The target was a PspA-associated domain-containing protein.

Target sequence: MIVRIFGDQQYRLDDDRHGPLNELDDAVVTAVERGDQAGYRERFDALLAFVRSNGTPLADDELIGSDVLLPPDDLTFDEAGREFNGEGLVPDPADA

Starting nanobody sequence: EVQLVESGGGLVQPGGSLRLSCAASGFSVRRLLMAWFRQAPGKEREFVAESNKLGFTVYGASVVGRFTMSRDDSKNTVYLQMNSLRAEDTAVYYCAAYGRDPSYPYTRYWGQGTLVTVSS

Backbone model:
């Protein structure tokens, strides 16, 4: 699975990381839906940290498409609330 | 059923412009990661552009500054505006969609492709 963080780089994650990634994505959506600004900040930071910690960075010369395109670190709560339509950014598993 | 139908391909001279369209049915383009890929004869499929539902858009290095991807949610369509075309842009261009949507339990769909030929 290929995950890009906008303004950063692409990461290759093992497919068995999809479940944990999806849970983190859902936690961000939940915080936004509840109006929980502090919870959003914490959960979005955790989502990006998970990708960076569990992913292997791809070189820019690999220029491949992403399976997930995540927003930059500085996405504010207000921007997240306007841009999420009650749904996360991580796709369903291929075999789901 | 989910469908992606590309159109707008054709023959264009170097330095010219062309706009590709990808009309979607069975899901909303607003909800998913939408992408453009291309495949030149004898080459592997190459990433061109991708845009997530939040409007963040990334371009391949070979097209950045020349191509612009956009969405029209009212028409359920994504576009690829191609300017300053070169012979090396000759390829079949594919639209792709993937992401989480409660109505569409899938990870990736591809269109059938539209041919762009850049020739003098």
């Amino acid at each position: 699975m290929i995950v890009r963080i906008f303004g950063d780089q692409q990461y290759r994650l093992d497919d068995d990381r999809h479940g944990p990634l999806n849970e983190l994505d859902d936690a961000v959506v939940t915080a936004v839906e509840r109006g929980d600004q502090a919870g959003y900040r914490e959960r979005f930071d955790a989502l990006l940290a998970f990708v960076r910690s569990n992913g292997t960075p791809l070189a820019d010369d690999e220029l491949i498409g992403s399976d997930v395109l995540l927003p930059p670190d500085d996405l504010t709560f207000d921007e997240a609330g306007r841009e999420f339509n009650g749904e996360g950014l991580v796709p369903d598993p291929a075999d789901a | 059923e989910v469908q992606l139908v590309e159109s707008g391909g054709g023959l264009v001279q170097p330095g010219g412009s062309l706009r590709l369209s990808c009309a979607a049915s069975g899901f909303s383009v607003r909800r998913l990661l939408m992408a453009w890929f291309r495949q030149a004869p004898g080459k592997e499929r190459e990433f061109v552009a991708e845009s997530n539902k939040l409007g963040f858009t990334v371009y391949g290095a070979s097209v950045v500054g020349r191509f612009t991807m956009s969405r029209d949610d009212s028409k359920n369509t994504v576009y690829l505006q191609m300017n300053s075309l070169r012979a090396e842009d000759t390829a079949v261009y594919y639209c792709a969609a993937y992401g989480r949507d409660p109505s569409y339990p899938y990870t990736r769909y591809w269109g059938q492709g539209t041919l762009v030929t850049v020739s003098s």

Every gain, loss and tie described here, like every structure, was a computational prediction rather than a measurement.

## Round 1: T57N/R100H

The double edit T57N/R100H scored below the baseline, the starting nanobody. In the binder's CDR3, Arg100 had formed salt bridges with target Asp25 and Asp26, hydrogen-bonded to Asn22 and rested against Pro91 and Asp92. Thr57 in CDR2 had only grazed target Phe6. The variant could not be placed reliably on the target. A shorter, mostly neutral histidine probably suited the acidic patch poorly, although neither edit was tested alone.

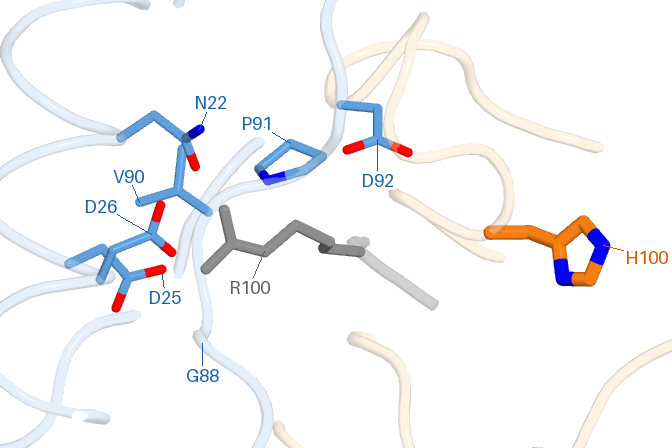
R100H laid onto the baseline pose, with the old side chain in gray, the new one in orange, and target residues including Asn22, Asp25 and Asp26 in blue. Throughout, dashed lines are the polar contacts of just the one model drawn; some don't hold up in repeat predictions, and the text doesn't count them.

## Round 2: L54T

L54T, in CDR2, also came in below the baseline. The binder's Leu54 had nestled among target Pro71, Glu83, Phe84 and Leu89, a largely hydrophobic group. With threonine, no dependable binding mode emerged, perhaps because this smaller, more polar residue could not cover the same surface.

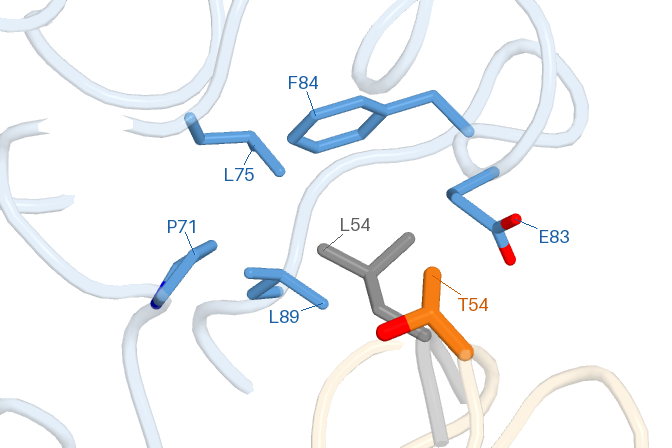
L54T laid onto the baseline pose, near target Pro71, Glu83, Phe84 and Leu89.

## Round 3: Y104G

Y104G scored about level with the baseline and was not kept. Neither tyrosine nor glycine made lasting contact with the target from this CDR3 position. Nearby, binder Tyr106 took over from Arg100 against target Pro91, so the loop seemed to absorb the loss of the ring.

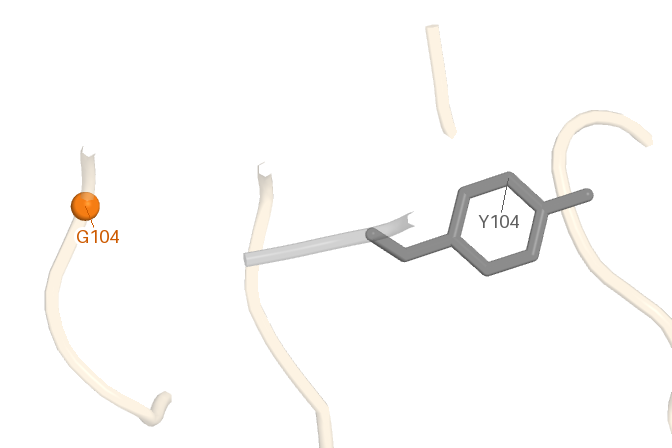
Y104G with the old binder laid onto the new pose and no target residue close enough to draw.

## Round 4: R30S

R30S roughly tied with the baseline, which stayed in place. Arg30 in the binder's CDR1 had merely brushed target Asn85, and serine made no persistent contact. The long, charged side chain apparently contributed little at this edge of the interface.

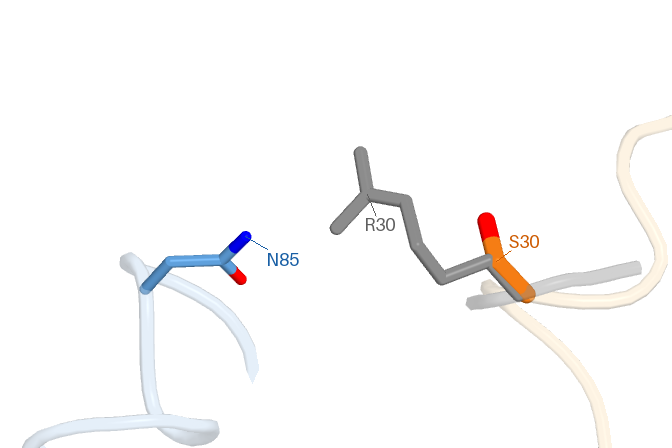
R30S beside target Asn85.

## Round 5: S51D/R100Q

With S51D/R100Q, the design scored below the baseline. Its position on the target was uncertain. Ser51 in CDR2 had only skimmed target Leu69, whereas binder Arg100 had paired with target Asp25 and Asp26. Glutamine can form hydrogen bonds but not salt bridges, so lost charge was again a plausible cause. The new aspartate may also have been unwelcome near an acidic target.

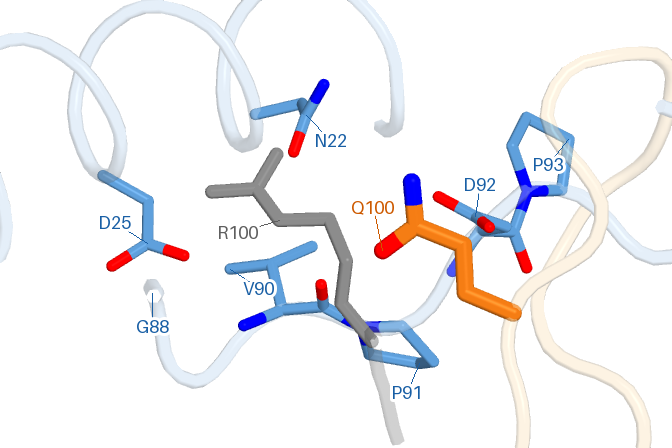
R100Q laid onto the baseline pose, with target Asn22, Asp25, Pro91 and Asp92.

## Round 6: G99F

G99F scored on a par with the baseline and was not adopted. Glycine at this CDR3 position had made only glancing contact with target Pro91, and phenylalanine did no more. The added ring seemed to be tolerated without finding a useful surface to cover.

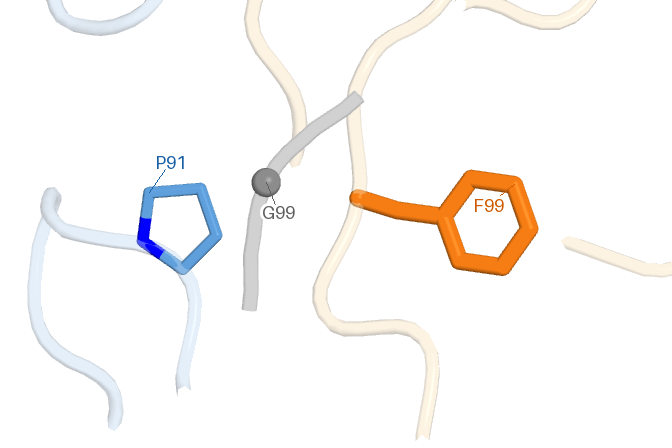
G99F next to target Pro91.

## Round 7: N52K

The CDR2 edit N52K fell below the baseline. Binder Asn52 had lain against target Leu69 and hydrogen-bonded to its backbone, and the lysine variant gave no trustworthy pose. A bond to a backbone demands precise reach and orientation, which the longer, more flexible lysine probably could not reproduce.

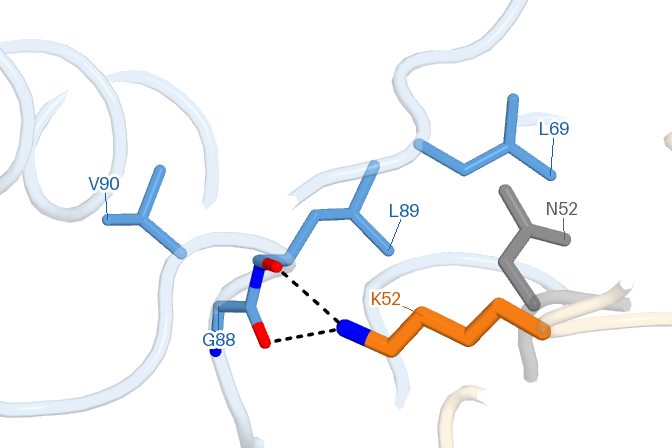
N52K with target Leu69, Gly88, Leu89 and Val90.

## Round 8: Y104P

Y104P scored about the same as the baseline, so the binder kept Tyr104. Proline, like tyrosine, had no stable target partner. Elsewhere, binder Phe47 reached target Leu63 and binder Lys53 bonded to the backbone of target Glu83, while binder Leu54 lost touch with target Phe84 and Leu89. These changes may have offset one another.

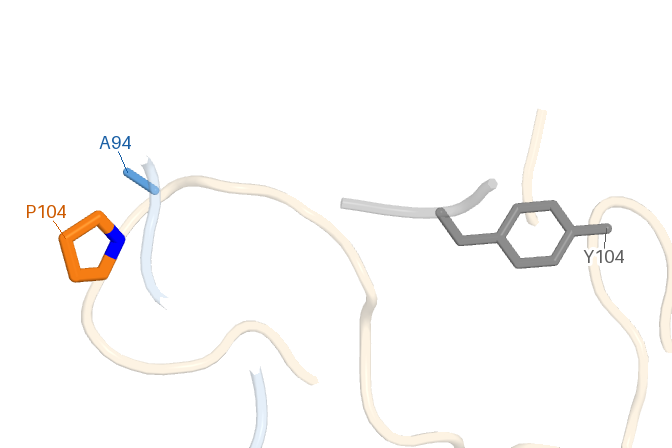
Y104P with the old binder laid onto the new pose, near target Ala94.

## Round 9: L54Y

L54Y scored below the baseline. No convincing complex was predicted once tyrosine replaced the binder's leucine beside target Pro71 and Phe84. Together with the threonine result, this suggested that the site preferred a medium-sized, nonpolar side chain to either a small polar one or a bulky aromatic one.

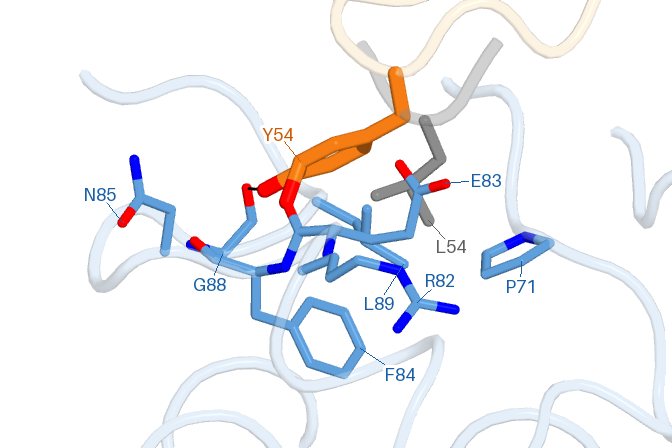
L54Y among target Pro71, Glu83, Phe84 and Leu89.

## Round 10: Y98V/P105Y

Y98V/P105Y scored far above the baseline, and both CDR3 edits were carried forward. Binder Val98 kept the contact that tyrosine had made with target Asp67. Binder Pro105 had scarcely reached target Asp92, but Tyr105 settled against target Asp15 and His18, extending the interface along a helix.

The binder's CDR1 gained contacts too: Phe27 met target Ala94, and Arg31 lay against target Asp92, with a hydrogen bond between their backbones. Binder Lys53 lost its bond to the backbone of target Glu87. Less bulk at position 98 and a new aromatic surface at 105 may have let the loops seat better, but this round could not divide the credit.

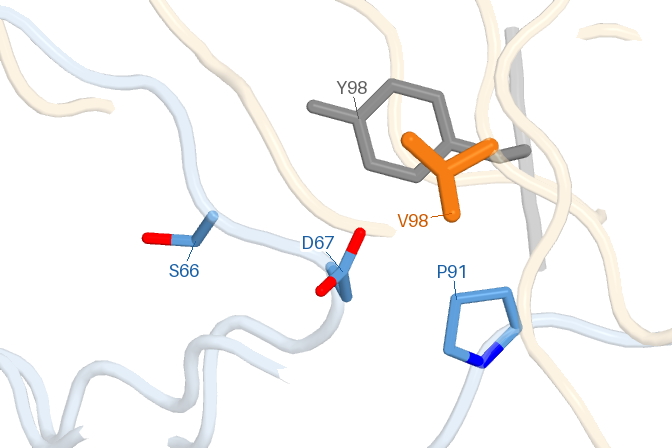
Y98V with target Ser66, Asp67 and Pro91.

## Round 11: V98R/S103Y

V98R/S103Y, both in CDR3, landed far below the new baseline. Binder Arg98 added a salt bridge to target Asp67 and a hydrogen bond to its backbone, while neither residue at position 103 held a steady contact. However, the pose shifted, separating binder Phe27 from target Ala94 and undoing the backbone bond and close fit between binder Arg31 and target Asp92. An attractive local charge pair apparently could not make up for these losses.

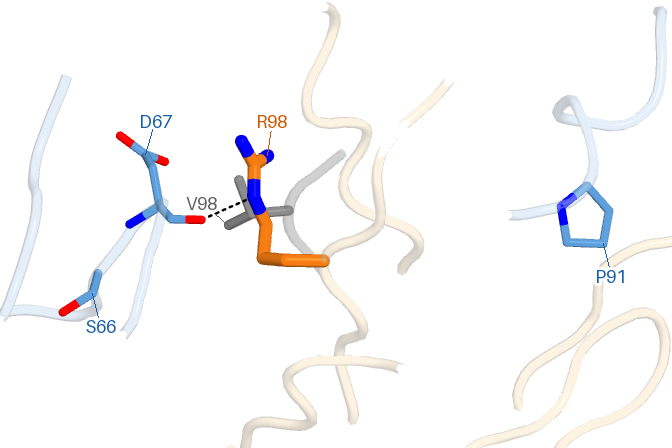
V98R with target Ser66, Asp67 and Pro91.

## Round 12: S51W/S103Y

The pair S51W/S103Y scored below the baseline. Despite its size, binder Trp51 only grazed target Leu69, as serine had, and binder Tyr103 again found no regular partner. Leu33 in CDR1 lost its contact with target Asp67. Either bulky residue might have disturbed the loops indirectly.

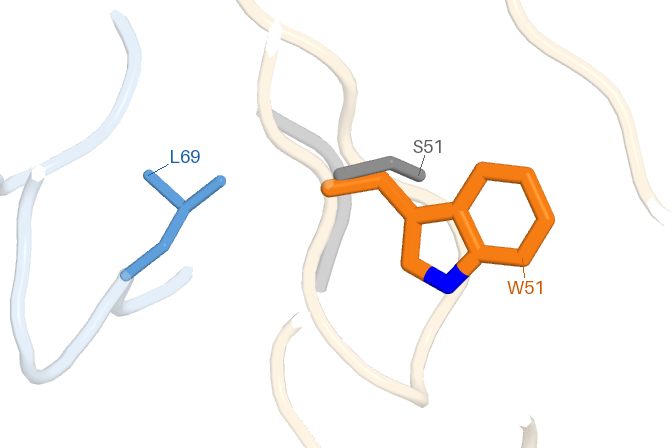
S51W near target Leu69.

## Round 13: E50L/F56H

E50L/F56H dropped the design far below the baseline. In the binder's CDR2, Glu50 had formed a salt bridge with target Arg4 and hydrogen bonds to the side chain and backbone of target Ser66. Binder Phe56 had leaned on target Phe6, Pro71 and Pro72. The variant had no reliable placement. Leucine could not supply those polar bonds, and histidine was a more polar partner for the nonpolar rings, so either edit could have been responsible.

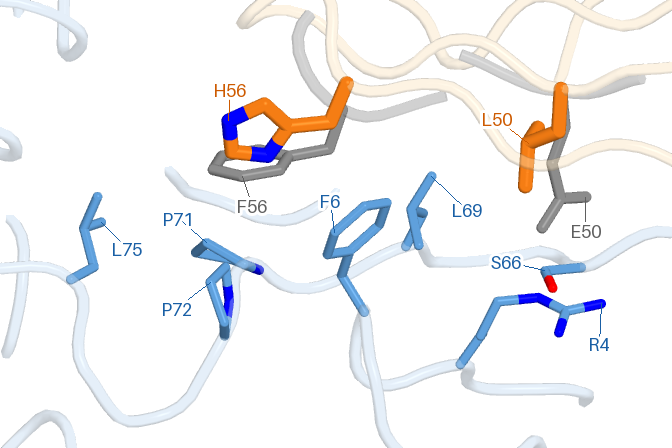
E50L/F56H laid onto the baseline pose, with target Arg4, Phe6, Ser66, Pro71 and Pro72.

## Round 14: S51H

S51H scored above the baseline and was carried forward. Binder Ser51 had lightly touched target Leu69, whereas histidine made no consistent target contact, so the contacts did not explain the gain. An effect on the shape of CDR2 was possible, since the residue lay between the binder's Glu50 and Asn52, both hydrogen-bonded to the target.

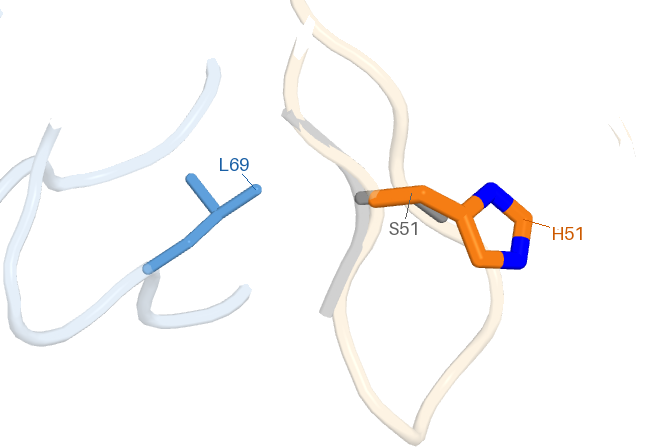
S51H near target Leu69.

## Round 15: L33I/R100G

L33I/R100G scored far below the updated baseline. Leu33 in CDR1 had lain along the target from Ser66 to Leu69. Binder Arg100 by now rested on target Val90 and Pro93 and shared a backbone hydrogen bond with target Asp92. The edited binder could not be positioned with confidence. Glycine removed the side chain and may have loosened CDR3, while isoleucine, which branches closer to the backbone, may have fitted less well than leucine.

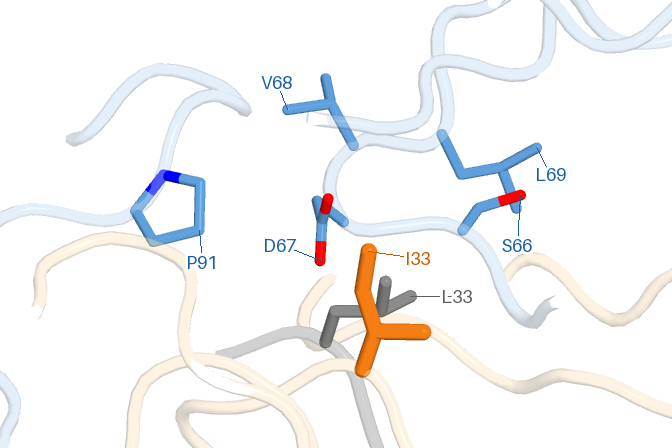
L33I with target Ser66, Asp67, Val68 and Leu69.

## Round 16: V98Y

The reversion V98Y came out far below the baseline. Both side chains touched target Asp67, but with tyrosine, binder Arg31 lost its backbone bond and close fit with target Asp92, and binder Leu32 left target Ala94. New contacts from binder Lys53 to target Glu87, and from binder Arg100 to target Asn22 and Pro91, did not compensate. This single edit showed that valine mattered in its own right here, probably because its compactness let CDR1 seat against the target.

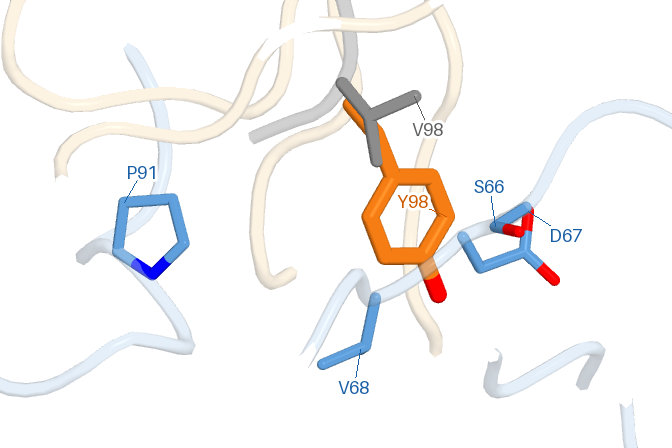
V98Y with target Ser66, Asp67, Val68 and Pro91.

## Round 17: G99A/R100L

G99A/R100L, in CDR3, scored below the baseline. Binder Ala99 lost glycine's faint contacts with target Pro91 and Asp92. Binder Leu100 touched target His18 and Pro91 through Pro93 but lacked arginine's backbone bond to Asp92. CDR2 gained contacts with target Glu87 and Leu89, yet binder Phe27 left target Ala94 and binder Arg31 lost its own backbone bond to target Asp92. Extra nonpolar contact seemed a poor exchange for backbone pairing, whichever edit caused it.

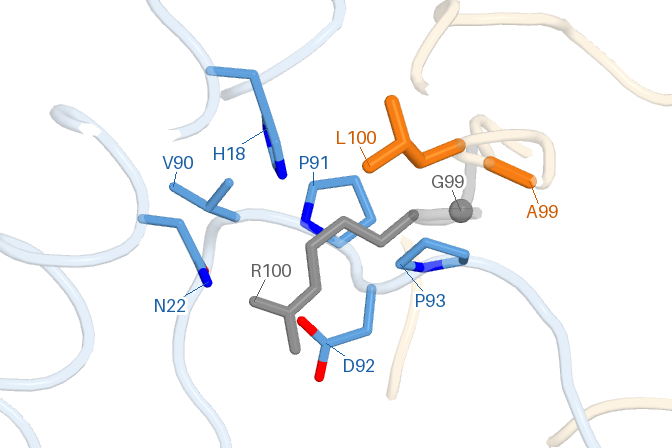
G99A/R100L with target His18, Pro91, Asp92 and Pro93.

## Round 18: R31M/L32F

The CDR1 pair R31M/L32F finished below the baseline. Binder Met31 still touched target Glu87 and Asp92, but without arginine's salt bridges or backbone bond. Binder Phe32 kept leucine's contact with target Ala94 and added Pro93. Among mixed changes elsewhere, binder Tyr106 lost its hydrogen bond to target Asn22 and binder Tyr109 left target Ala94. Removing a positive charge between acidic residues was a likely cost, though the edits were not separated.

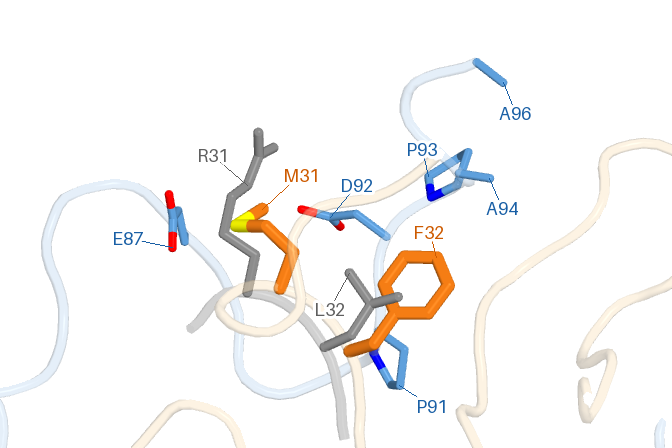
R31M/L32F with target Glu87, Asp92, Pro93 and Ala94.

## Round 19: F56M/G99D

F56M/G99D scored far below the baseline. Met56 in CDR2 retained phenylalanine's target partners, Phe6, Pro71 and Pro72, while Asp99 in CDR3 just reached target Asp92. Binder Arg31 lost its backbone bond to that aspartate and binder Phe27 lost target Ala94, despite gains elsewhere that included a salt bridge from Arg31 to target Asp95. Repulsion between the neighbouring aspartates was a plausible cause, but losing the aromatic ring could also have mattered.

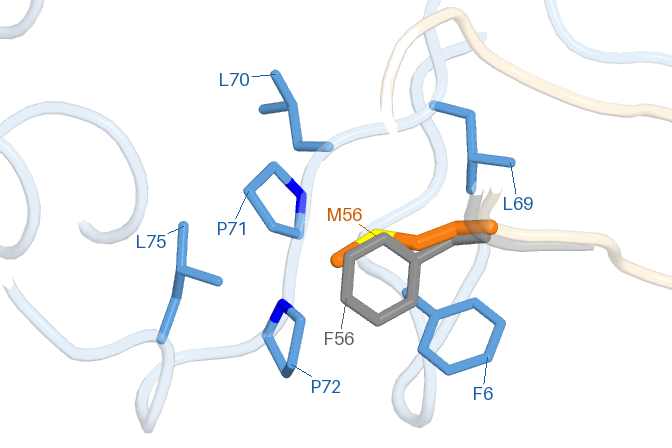
F56M with target Phe6, Pro71 and Pro72.

## The resulting design and what the target favored

The best design was that of round 14, carrying S51H/Y98V/P105Y. It scored far above the starting nanobody, and its interface was predicted with moderate confidence.

Final sequence: EVQLVESGGGLVQPGGSLRLSCAASGFSVRRLLMAWFRQAPGKEREFVAEHNKLGFTVYGASVVGRFTMSRDDSKNTVYLQMNSLRAEDTAVYYCAAVGRDPSYYYTRYWGQGTLVTVSS

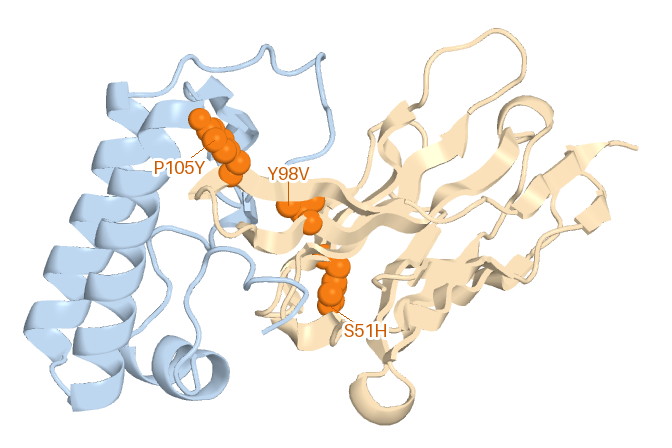
The final complex, with the target in pale blue, the binder in pale orange and the S51H/Y98V/P105Y side chains as orange spheres.

The predictions favored a binder that held the target's Ile64 to Leu69 stretch with both nonpolar and polar residues. The binder's Leu33, Phe37 and Phe47 supplied the nonpolar surface, Glu50 and Asn52 the hydrogen bonds, and Arg108 a salt bridge to target Asp67, although Phe37, Phe47 and Arg108 were never varied. In CDR2, the preferred design had a medium-sized hydrophobic residue at 54 and phenylalanine at 56, both beside target Pro71, with histidine at 51 for reasons that remained unclear.

In CDR3, the predictions favored compact valine at 98, accompanied by tyrosine at 105 against the target helix at His18. They also favored keeping binder Arg31 and Arg100, whose backbones paired with target Asp92 and whose charge suited the acidic surface. The changes to avoid were lysine at 52, threonine or tyrosine at 54 and bulk at 98. Paired edits gave less direct warnings against removing the charges at 31, 50 or 100, or adding an acid at 99. Binder positions 30 and 104 tolerated change in the starting design, but later variants that broke the backbone pairing between CDR1 and target Asp92 all scored below the baseline, whatever contacts they gained.